The target is a YokE-like PH domain-containing protein from Alkalicoccobacillus.

Target sequence: MNTFKEQVAPLGKTYLLVYSKHLETLQSLLDSDENILTIGAQSIKRNRIFAITESRLIIVTFDGKGKEHQIFEQDKIQNIRVKPKMLYYDVSFNYNEEKYNYFPEEGIKLFSPITGSEVHN

Starting nanobody, numbered sequentially like the target: QVQLVETGGGLVQAGGSLRLSCATSGFTFDDYFMGWYRQAPGKERELVASISNDGITNYADSVKGRFTISRDNAKNTISLEMNSLKPDDTAVYYCNIIFFGGRPGDNWGQGTQVTVSS

This is the structural model for those sequences.
């Protein structure tokens, strides 16, 4: 069983420090037996940490514009698109008929638990 | 060209205080996260404090509660106020940019020596 520290370690040493307050909030939002499958960061436009668990997408935002979090049930996320850009990924999806857009530094591995195995047609 | 100049180091007794300063030039200071790093002899350079472009601060556990990072965007400087200093804080201290992916800037200043005697 992996500890929270082990589960967030993929962020790397610098971002574990830089996003320490986001990670404290993230830890408080997890259920006791919930595990993080992937984790990522956004530093463009807003400062955010993304965690995808077995069942949820959890996004913690903390910067000069405010402190907030958003939680999405994975099976209700629709029409996810992950597009590479020069310095980030443009990620969009629908949830309860609303469109959401995020700009993580890396998006393909981060969102793979939701996109699943690639379906090549 | 990016330039980073650290000042304010010195010799201090355990329990004492120092304030480091970092003058920067050659980049758009307001856009970047900044950090203070330190390197003790025989050890790798480590990030001990960070400050976002919007002023959100974070600290390594070894210095939390004792060190305070701040920035002055009008003067393009960052500072590190160090209180309750311990011999283990002895190191050369450097400032740098924190780029995407958490990588430090390509250029390092000369650093400033902090020596804490018991």
């Amino acid at each position: 069983m992996n500890t929270f520290k082990e589960q967030v370690a993929p962020l790397g040493k610098t971002y574990l420090l830089v996003y320490s307050k986001h990670l404290e909030t993230l830890q408080s939002l997890l259920d006791s037996d919930e595990n993080i499958l992937t984790i990522g960061a956004q530093s463009i436009k807003r400062n955010r940490i993304f965690a995808i668990t077995e069942s949820r997408l959890i996004i913690v935002t903390f910067d000069g514009k405010g402190k907030e979090h958003q939680i999405f049930e994975q099976d209700k996320i629709q029409n996810i698109r992950v597009k590479p850009k020069m310095l980030y990924y443009d990620v969009s999806f629908n949830y309860n008929e609303e469109k959401y857009n995020y700009f993580p530094e890396e998006g393909i591995k981060l969102f793979s638990p939701i996109t699943g195995s690639e379906v090549h047609n | 060209q990016v330039q980073l100049v650290e000042t304010g180091g010195g010799l201090v007794q355990a329990g004492g205080s120092l304030r480091l300063s970092c003058a920067t030039s050659g980049f758009t200071f307001d856009d970047y996260f900044m950090g203070w790093y330190r390197q003790a002899p025989g050890k790798e350079r480590e990030l001990v404090a960070s400050i976002s472009n919007d002023g959100i601060t974070n600290y390594a556990d070894s210095v939390k509660g004792r060190f305070t990072i701040s920035r002055d965007n009008a003067k393009n400087t960052i500072s590190l106020e160090m209180n309750s200093l311990k011999p283990d804080d002895t190191a050369v201290y450097y400032c740098n940019i924190i780029f995407f992916g958490g990588r430090p800037g390509d250029n390092w200043g000369q650093g400033t020596q902090v020596t804490v005697s018991s």

All structures and binding effects here are computed predictions, not measurements.

## Step 1: Position 56

What happens to predicted binding when the binder carries I56V? It probably deteriorates sharply, and the starting design remains the incumbent.

The binder's Ile56, in CDR2, rests against the target's Phe62 and Asp63. Valine is one carbon shorter and may cover less of that strand. The variant has no reliable placement on the target, however, so its contacts are unknown.

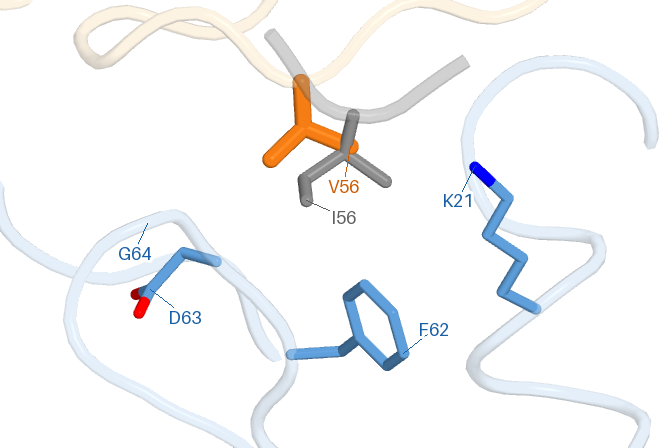
I56V near the target's Phe62 and Asp63, with the old side chain gray, the new one orange and target residues blue. In every panel, a dashed line is a polar contact in that particular model; some don't hold up in repeat predictions, and the text doesn't count them.

## Step 2: Positions 56, 58 and 99

Say we engineer I56V/N58S/F99G into the binder. Is the forecast a gain, a loss or no real change? A large loss, so the incumbent stays.

The binder's Asn58, in CDR2, lies against the target helix at Leu17 and Val18 and hydrogen-bonds to the backbone of Val18 and Lys21. Its Phe99, in CDR3, only grazes the target's Tyr15. All three replacements shrink side chains, but the complex is too uncertain to apportion blame.

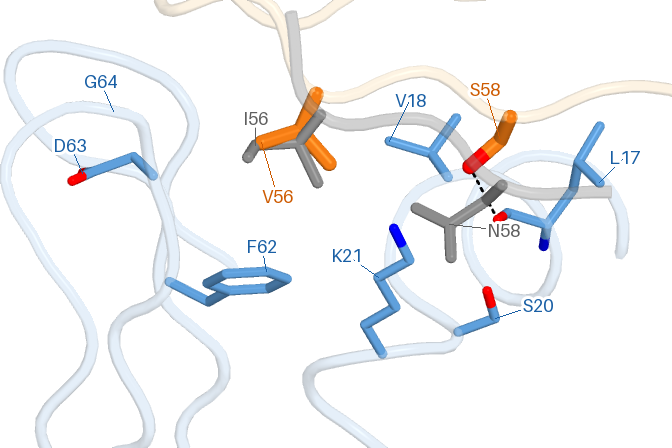
N58S and I56V beside the target's Leu17, Val18, Phe62 and Asp63.

## Step 3: Position 102

What consequence does G102A have for modelled binding? It becomes much weaker, and the replacement is dropped.

In CDR3, the backbone of Gly102 hydrogen-bonds to the target's Thr14. Alanine adds a methyl group and restricts backbone angles, either of which could disturb that approach. Without a dependable structure, this remains an inference.

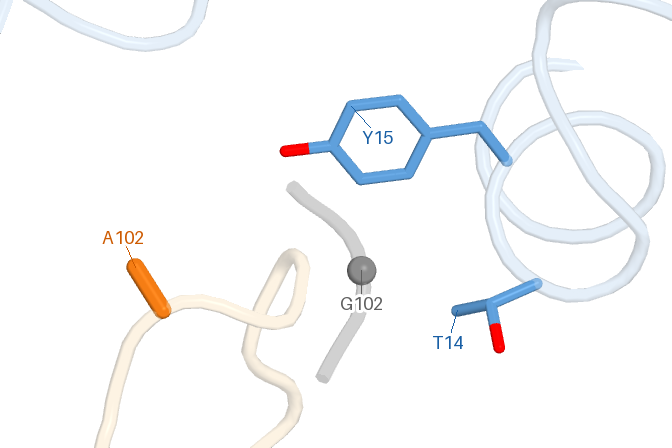
G102A laid onto the earlier design's pose, near the target's Thr14 and Tyr15.

## Step 4: Positions 33, 56 and 101

How is F33K/I56N/G101L expected to change binding? It erodes it severely, and none of the three is kept.

The binder's Phe33, in CDR1, sits against the target's Val18 and Asn47, while the backbone of Gly101, in CDR3, hydrogen-bonds to the target's Tyr15 and Glu105. The replacements make two hydrophobic positions polar and add bulk to a flexible loop. Any could contribute, and no trustworthy arrangement emerges to distinguish them.

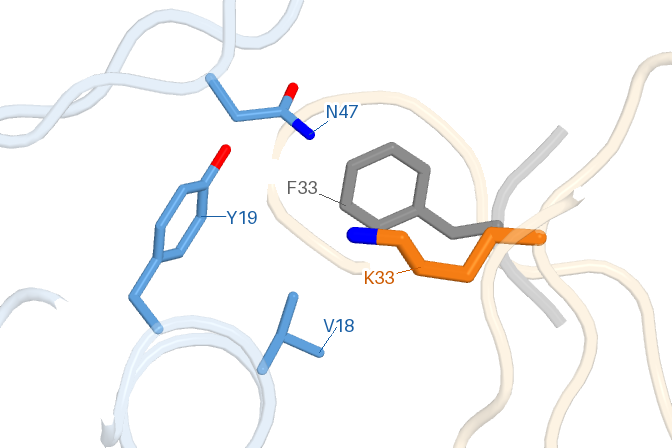
F33K beside the target's Val18, Tyr19 and Asn47.

## Step 5: Position 33

Does F33N make the predicted association less stable? Yes, far less, so the incumbent stands.

The variant cannot be placed with confidence. A small polar amide is plausibly a poor substitute for a ring that shields the target's Val18 from water, which suggests that binder position 33 needs hydrophobic bulk.

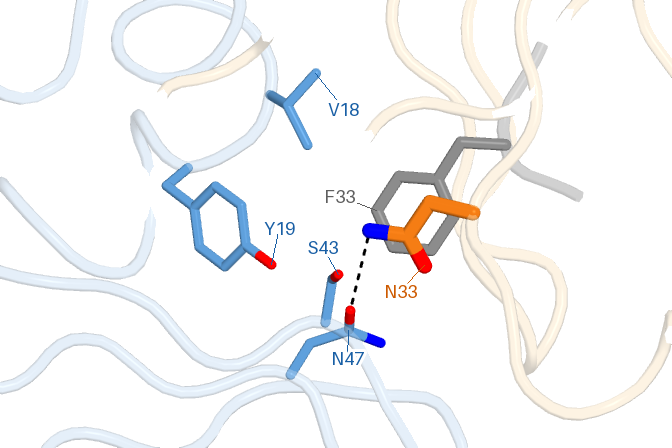
F33N near the target's Val18, Tyr19 and Asn47.

## Step 6: Position 98

Is modelled binding impaired by I98K? Yes, badly, and isoleucine is retained.

The binder's Ile98, in CDR3, only brushes the target's Thr14 and Val18. Lysine would bring a charge to this largely nonpolar spot, where shedding water may be costly. The variant's position is unresolved, so that explanation is tentative.

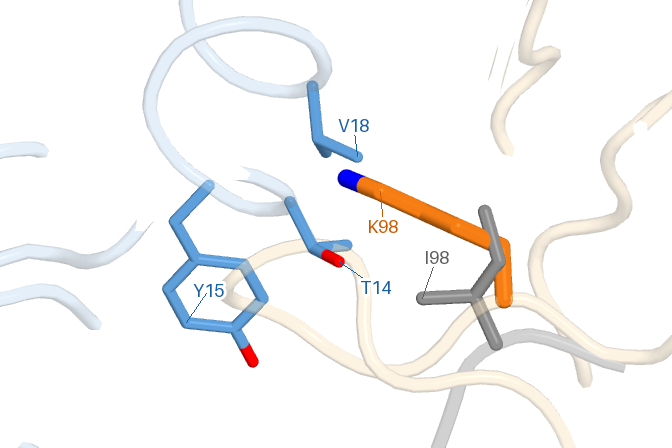
I98K laid onto the earlier design's pose, near the target's Thr14, Tyr15 and Val18.

## Step 7: Position 53

What becomes of predicted binding when the binder carries N53G? It probably deteriorates greatly, leaving the incumbent in place.

The binder's Asn53 makes only glancing contact with the target's Asn47, too little to explain why the variant finds no convincing fit. Glycine may loosen CDR2, whose neighbouring residues meet the target more closely.

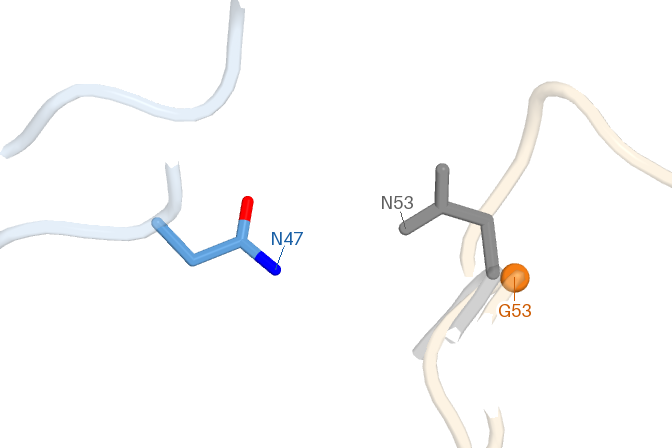
N53G laid onto the earlier design's pose, beside the target's Asn47.

## Step 8: Positions 52, 56 and 58

Suppose we introduce S52T/I56L/N58K. Should we expect a gain, a loss or no real change? A heavy loss is predicted, and the set is discarded.

The binder's Ser52 skims the target's Asn47, and threonine adds a methyl there. Leucine reshapes the side chain facing the target's Phe62, while lysine puts a long, positive group near the target's Lys21. Crowding or repulsion is possible, but the uncertain complex singles out no culprit.

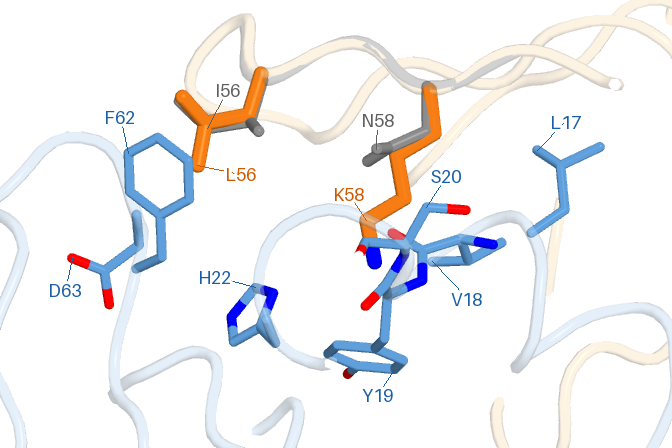
N58K and I56L laid onto the earlier design's pose, near the target's Leu17, Val18, Phe62 and Asp63.

## Step 9: Positions 59, 100 and 101

What does Y59W/F100W/G101D do to computed binding? It becomes much weaker, so nothing is carried forward.

The binder's Tyr59 lightly touches the target's Leu17, and its Phe100 grazes the target's Tyr15, Leu87 and Glu105. Tryptophan demands more room at both sites, and Asp101 would put a negative charge near that same Glu105. No reliable structure shows which change matters.

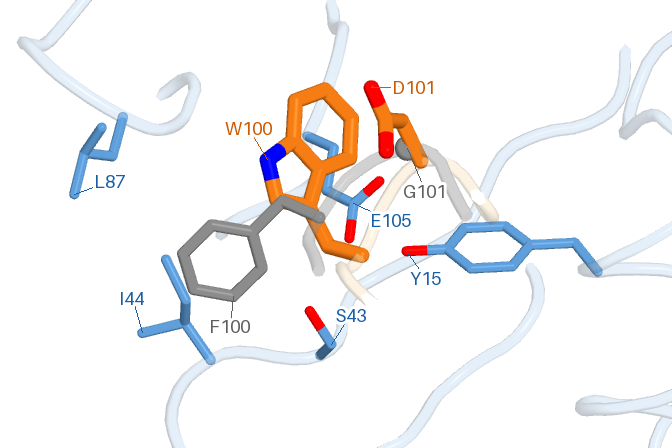
F100W and G101D laid onto the earlier design's pose, near the target's Tyr15, Leu87 and Glu105.

## Step 10: Positions 33, 58 and 100

How does F33I/N58G/F100G change predicted binding? It leaves it about as is, and the incumbent is not displaced.

The binder's Ile33 still covers the target's Val18, though it loses Asn47, consistent with hydrophobicity mattering more than a ring. Gly58 gives up the asparagine's hydrogen bonds and only skims the target's Leu17 and Ser20, while Gly100 stays marginal. The binder's Thr57 gains a hydrogen bond to the target's Lys21, which may compensate. Evidently Asn58 is dispensable in this combination.

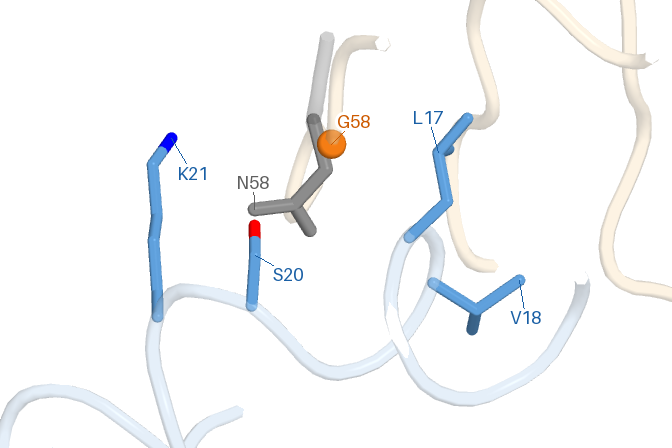
N58G beside the target's Leu17, Val18, Ser20 and Lys21.

## Step 11: Position 56

Is I56L expected to make the association less stable? Yes, much less, and it is set aside.

Leucine matches isoleucine in size but branches farther from the backbone, which could alter the fit against the target's Phe62 and Asp63. The new contacts cannot be read reliably. With step 1, this suggests the starting design is sensitive to side-chain shape here.

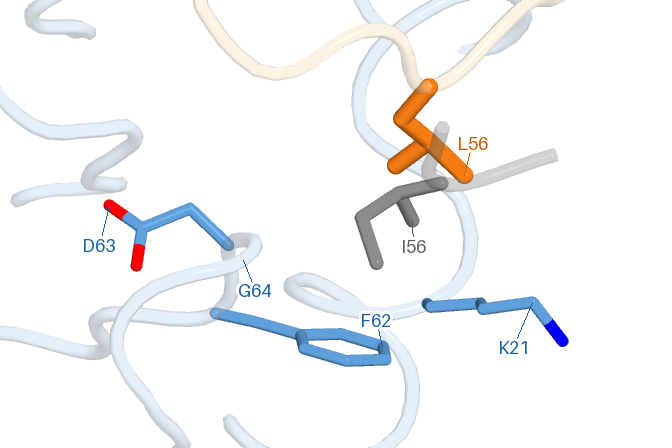
I56L near the target's Phe62, Asp63 and Gly64.

## Step 12: Position 58

Does N58R impair predicted binding? Yes, severely, so the incumbent holds.

Arginine can donate hydrogen bonds, but it is much longer than asparagine and would bring positive charge near the target's Lys21. No credible binding geometry emerges. Since glycine is tolerated in step 10, crowding or charge seems a likelier cause than lost hydrogen bonds alone.

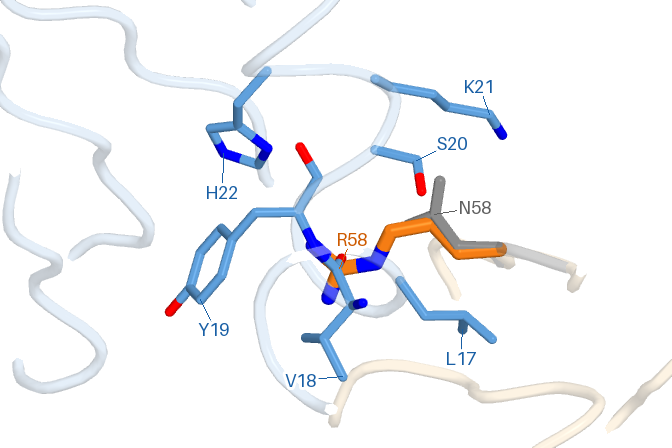
N58R laid onto the earlier design's pose, along the target's Leu17 to His22.

## Step 13: Position 58

What happens to modelled binding with N58V? It probably deteriorates steeply, and valine is not adopted.

Valine might seem suited to the target's Leu17 and Val18, yet the variant has no dependable placement. Its branched side chain may cover the helix's backbone groups without hydrogen-bonding to them, whereas glycine would leave room for water.

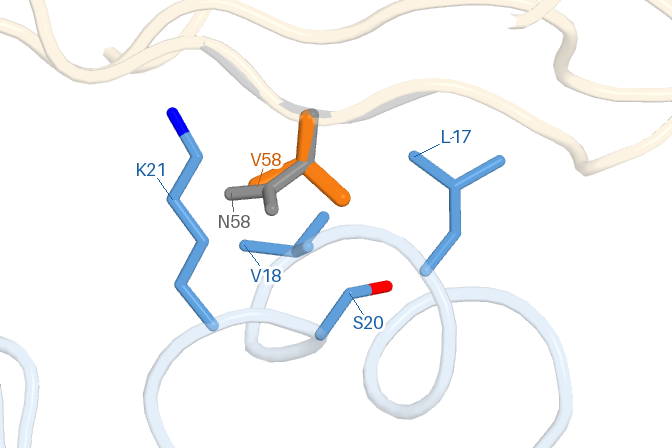
N58V laid onto the earlier design's pose, beside the target's Leu17, Val18 and Lys21.

## Step 14: Position 58

Say we engineer N58D into the binder. Do the predictions show a gain, a loss or no real change? A large loss, and the starting design is still the incumbent.

Aspartate keeps asparagine's shape but cannot normally donate a side-chain hydrogen bond. Its negative charge could be repelled by backbone carbonyls around the target's Val18. The modelled complex is too doubtful to confirm this.

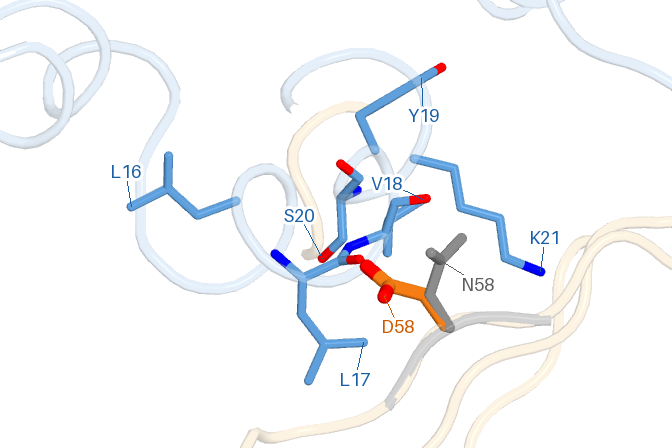
N58D laid onto the earlier design's pose, near the target's Leu17, Val18, Ser20 and Lys21.

## Step 15: Position 34

What consequence does M34D have for predicted binding? It becomes stronger, and this variant is the new incumbent.

Neither methionine nor aspartate at this CDR1 position makes lasting contact with the target. Elsewhere, the binder's Phe33 now also meets the target's Tyr19, and its Phe100 settles against the target's Leu87. The benefit therefore seems indirect, perhaps through shifted loops. This position usually points into a nanobody's core, so a charge here could carry a folding cost.

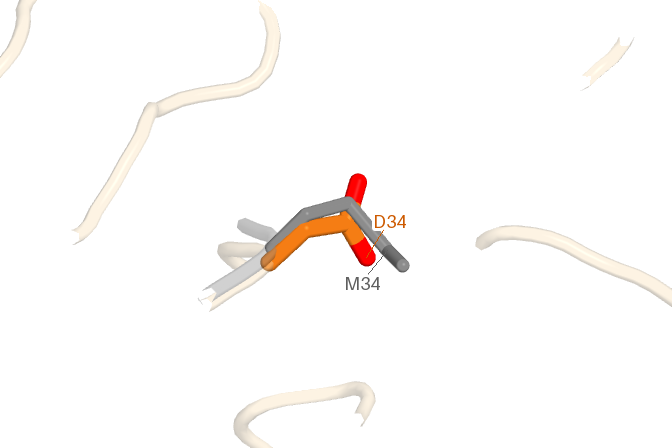
M34D, with no target residue close enough to be drawn.

## Step 16: Positions 31, 52 and 101

How does D31M/S52T/G101V change computed binding? It erodes it greatly, so the incumbent keeps only M34D.

In CDR1, the binder's Asp31 skims the target's Ser43, Ile44 and Lys45, whereas Met31 presses against Ser43, Ile44 and Leu87. Thr52, like serine, only brushes the target's Asn47. Val101 retains the backbone hydrogen bond to the target's Glu105 but loses the one to Tyr15. That loss may outweigh the added packing, although no replacement is tested alone.

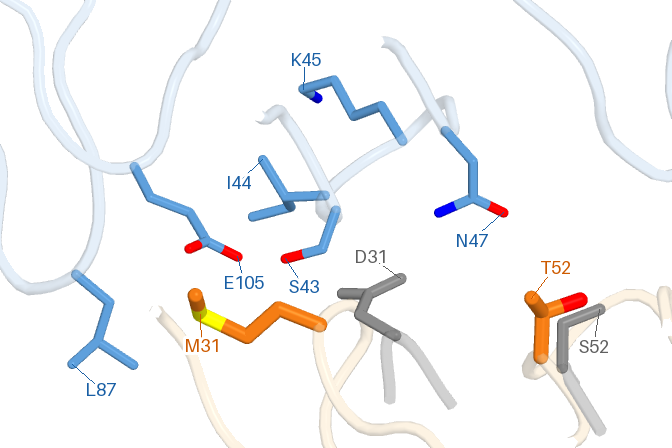
D31M and S52T near the target's Ser43, Ile44, Asn47 and Leu87.

## Step 17: Positions 32, 56 and 58

Does Y32F/I56V/N58S make the modelled association less stable? No, it becomes more stable, and all three join M34D in the incumbent.

The binder's Tyr32, in CDR1, has no persistent target contact, but Phe32 nestles against the target's Ser43 and Ile44. Losing the hydroxyl may help the ring settle there. Val56 keeps contact with the target's Asp63 and releases Phe62. Ser58 retains the target's Leu17 and Val18, including the backbone hydrogen bond to Val18, but gives up bonds to Ser20 and Lys21.

The new Phe32 contact is a plausible contributor, though it is not isolated. I56V and N58S both appear in the large predicted loss of step 2, and I56V alone in that of step 1, so their effects seem to depend on the surrounding sequence.

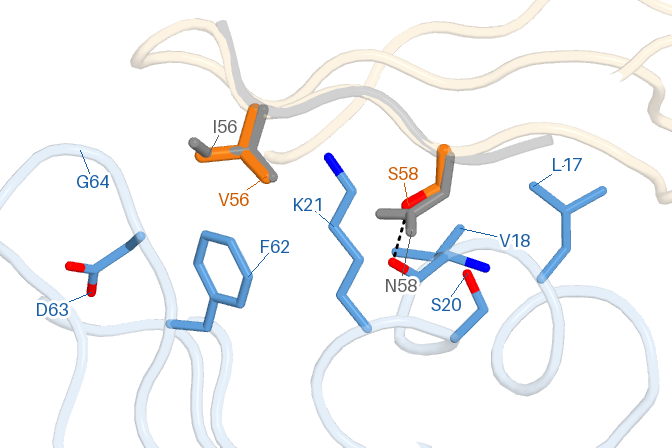
N58S and I56V beside the target's Leu17, Val18, Phe62 and Asp63.

## Step 18: Position 99

Is predicted binding impaired by F99Y? No, it is roughly preserved, and the incumbent keeps phenylalanine.

Either ring at binder position 99 only grazes the target's Tyr15. The added hydroxyl finds no evident partner on the target, which may be why little changes.

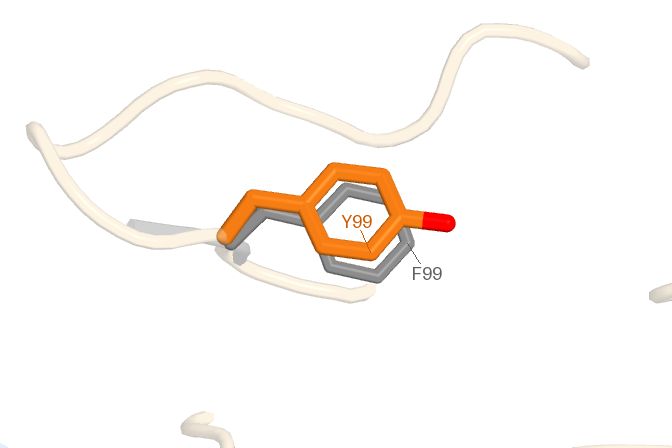
F99Y, with no target residue near enough to be drawn.

## The resulting design

The best design carries Y32F/M34D/I56V/N58S. It is predicted to bind far better than the start, with a confidently modelled interface.

Final sequence: QVQLVETGGGLVQAGGSLRLSCATSGFTFDDFFDGWYRQAPGKERELVASISNDGVTSYADSVKGRFTISRDNAKNTISLEMNSLKPDDTAVYYCNIIFFGGRPGDNWGQGTQVTVSS

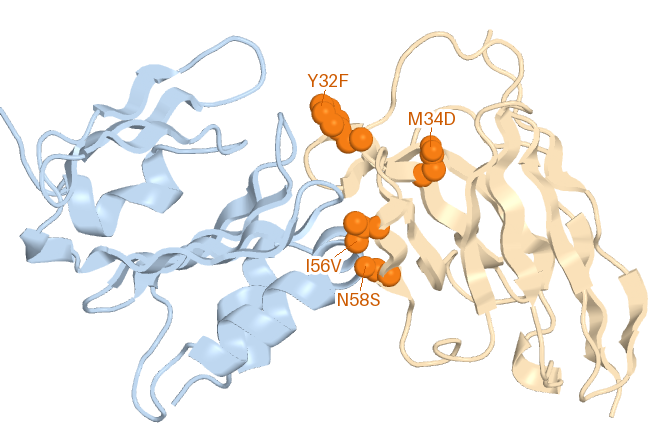
The whole final complex, with the target pale blue, the binder pale orange and side chains that differ from the start as orange spheres.

## What this target wants

The predictions favor hydrophobic cover for the target helix. The binder's Phe33 lies on Val18 and Tyr19, its framework Leu47 on Thr14 and Leu17, and its Ile98 on Thr14. Isoleucine can serve at 33 in one combination, but asparagine there and lysine at 98 are strongly disfavored. The binder's Phe32 and Phe100 extend the interface onto the target's loops, around Ile44 and Leu87.

In CDR2, the predictions favor a small, uncharged residue at 58, such as serine or asparagine, which can hydrogen-bond to the target's Val18 backbone. Arginine, aspartate and valine are best avoided there. Position 56 suits isoleucine, or valine in the final combination, against the target's Asp63. The binder's Thr57 and Asp54 hydrogen-bond to the target's Lys21 and Gly64 respectively, although Asp54 remains close to the like charge of Asp63.

In CDR3, the predictions favor glycine at 101 and 102, whose backbones hydrogen-bond to the target's Thr14, Tyr15 and Glu105. Every variant with a side chain at either position fares much worse, though only G102A is tested alone. Finally, residues with little or no target contact still matter: the predictions favor keeping Asn53 and, with a caution about folding, using Asp34.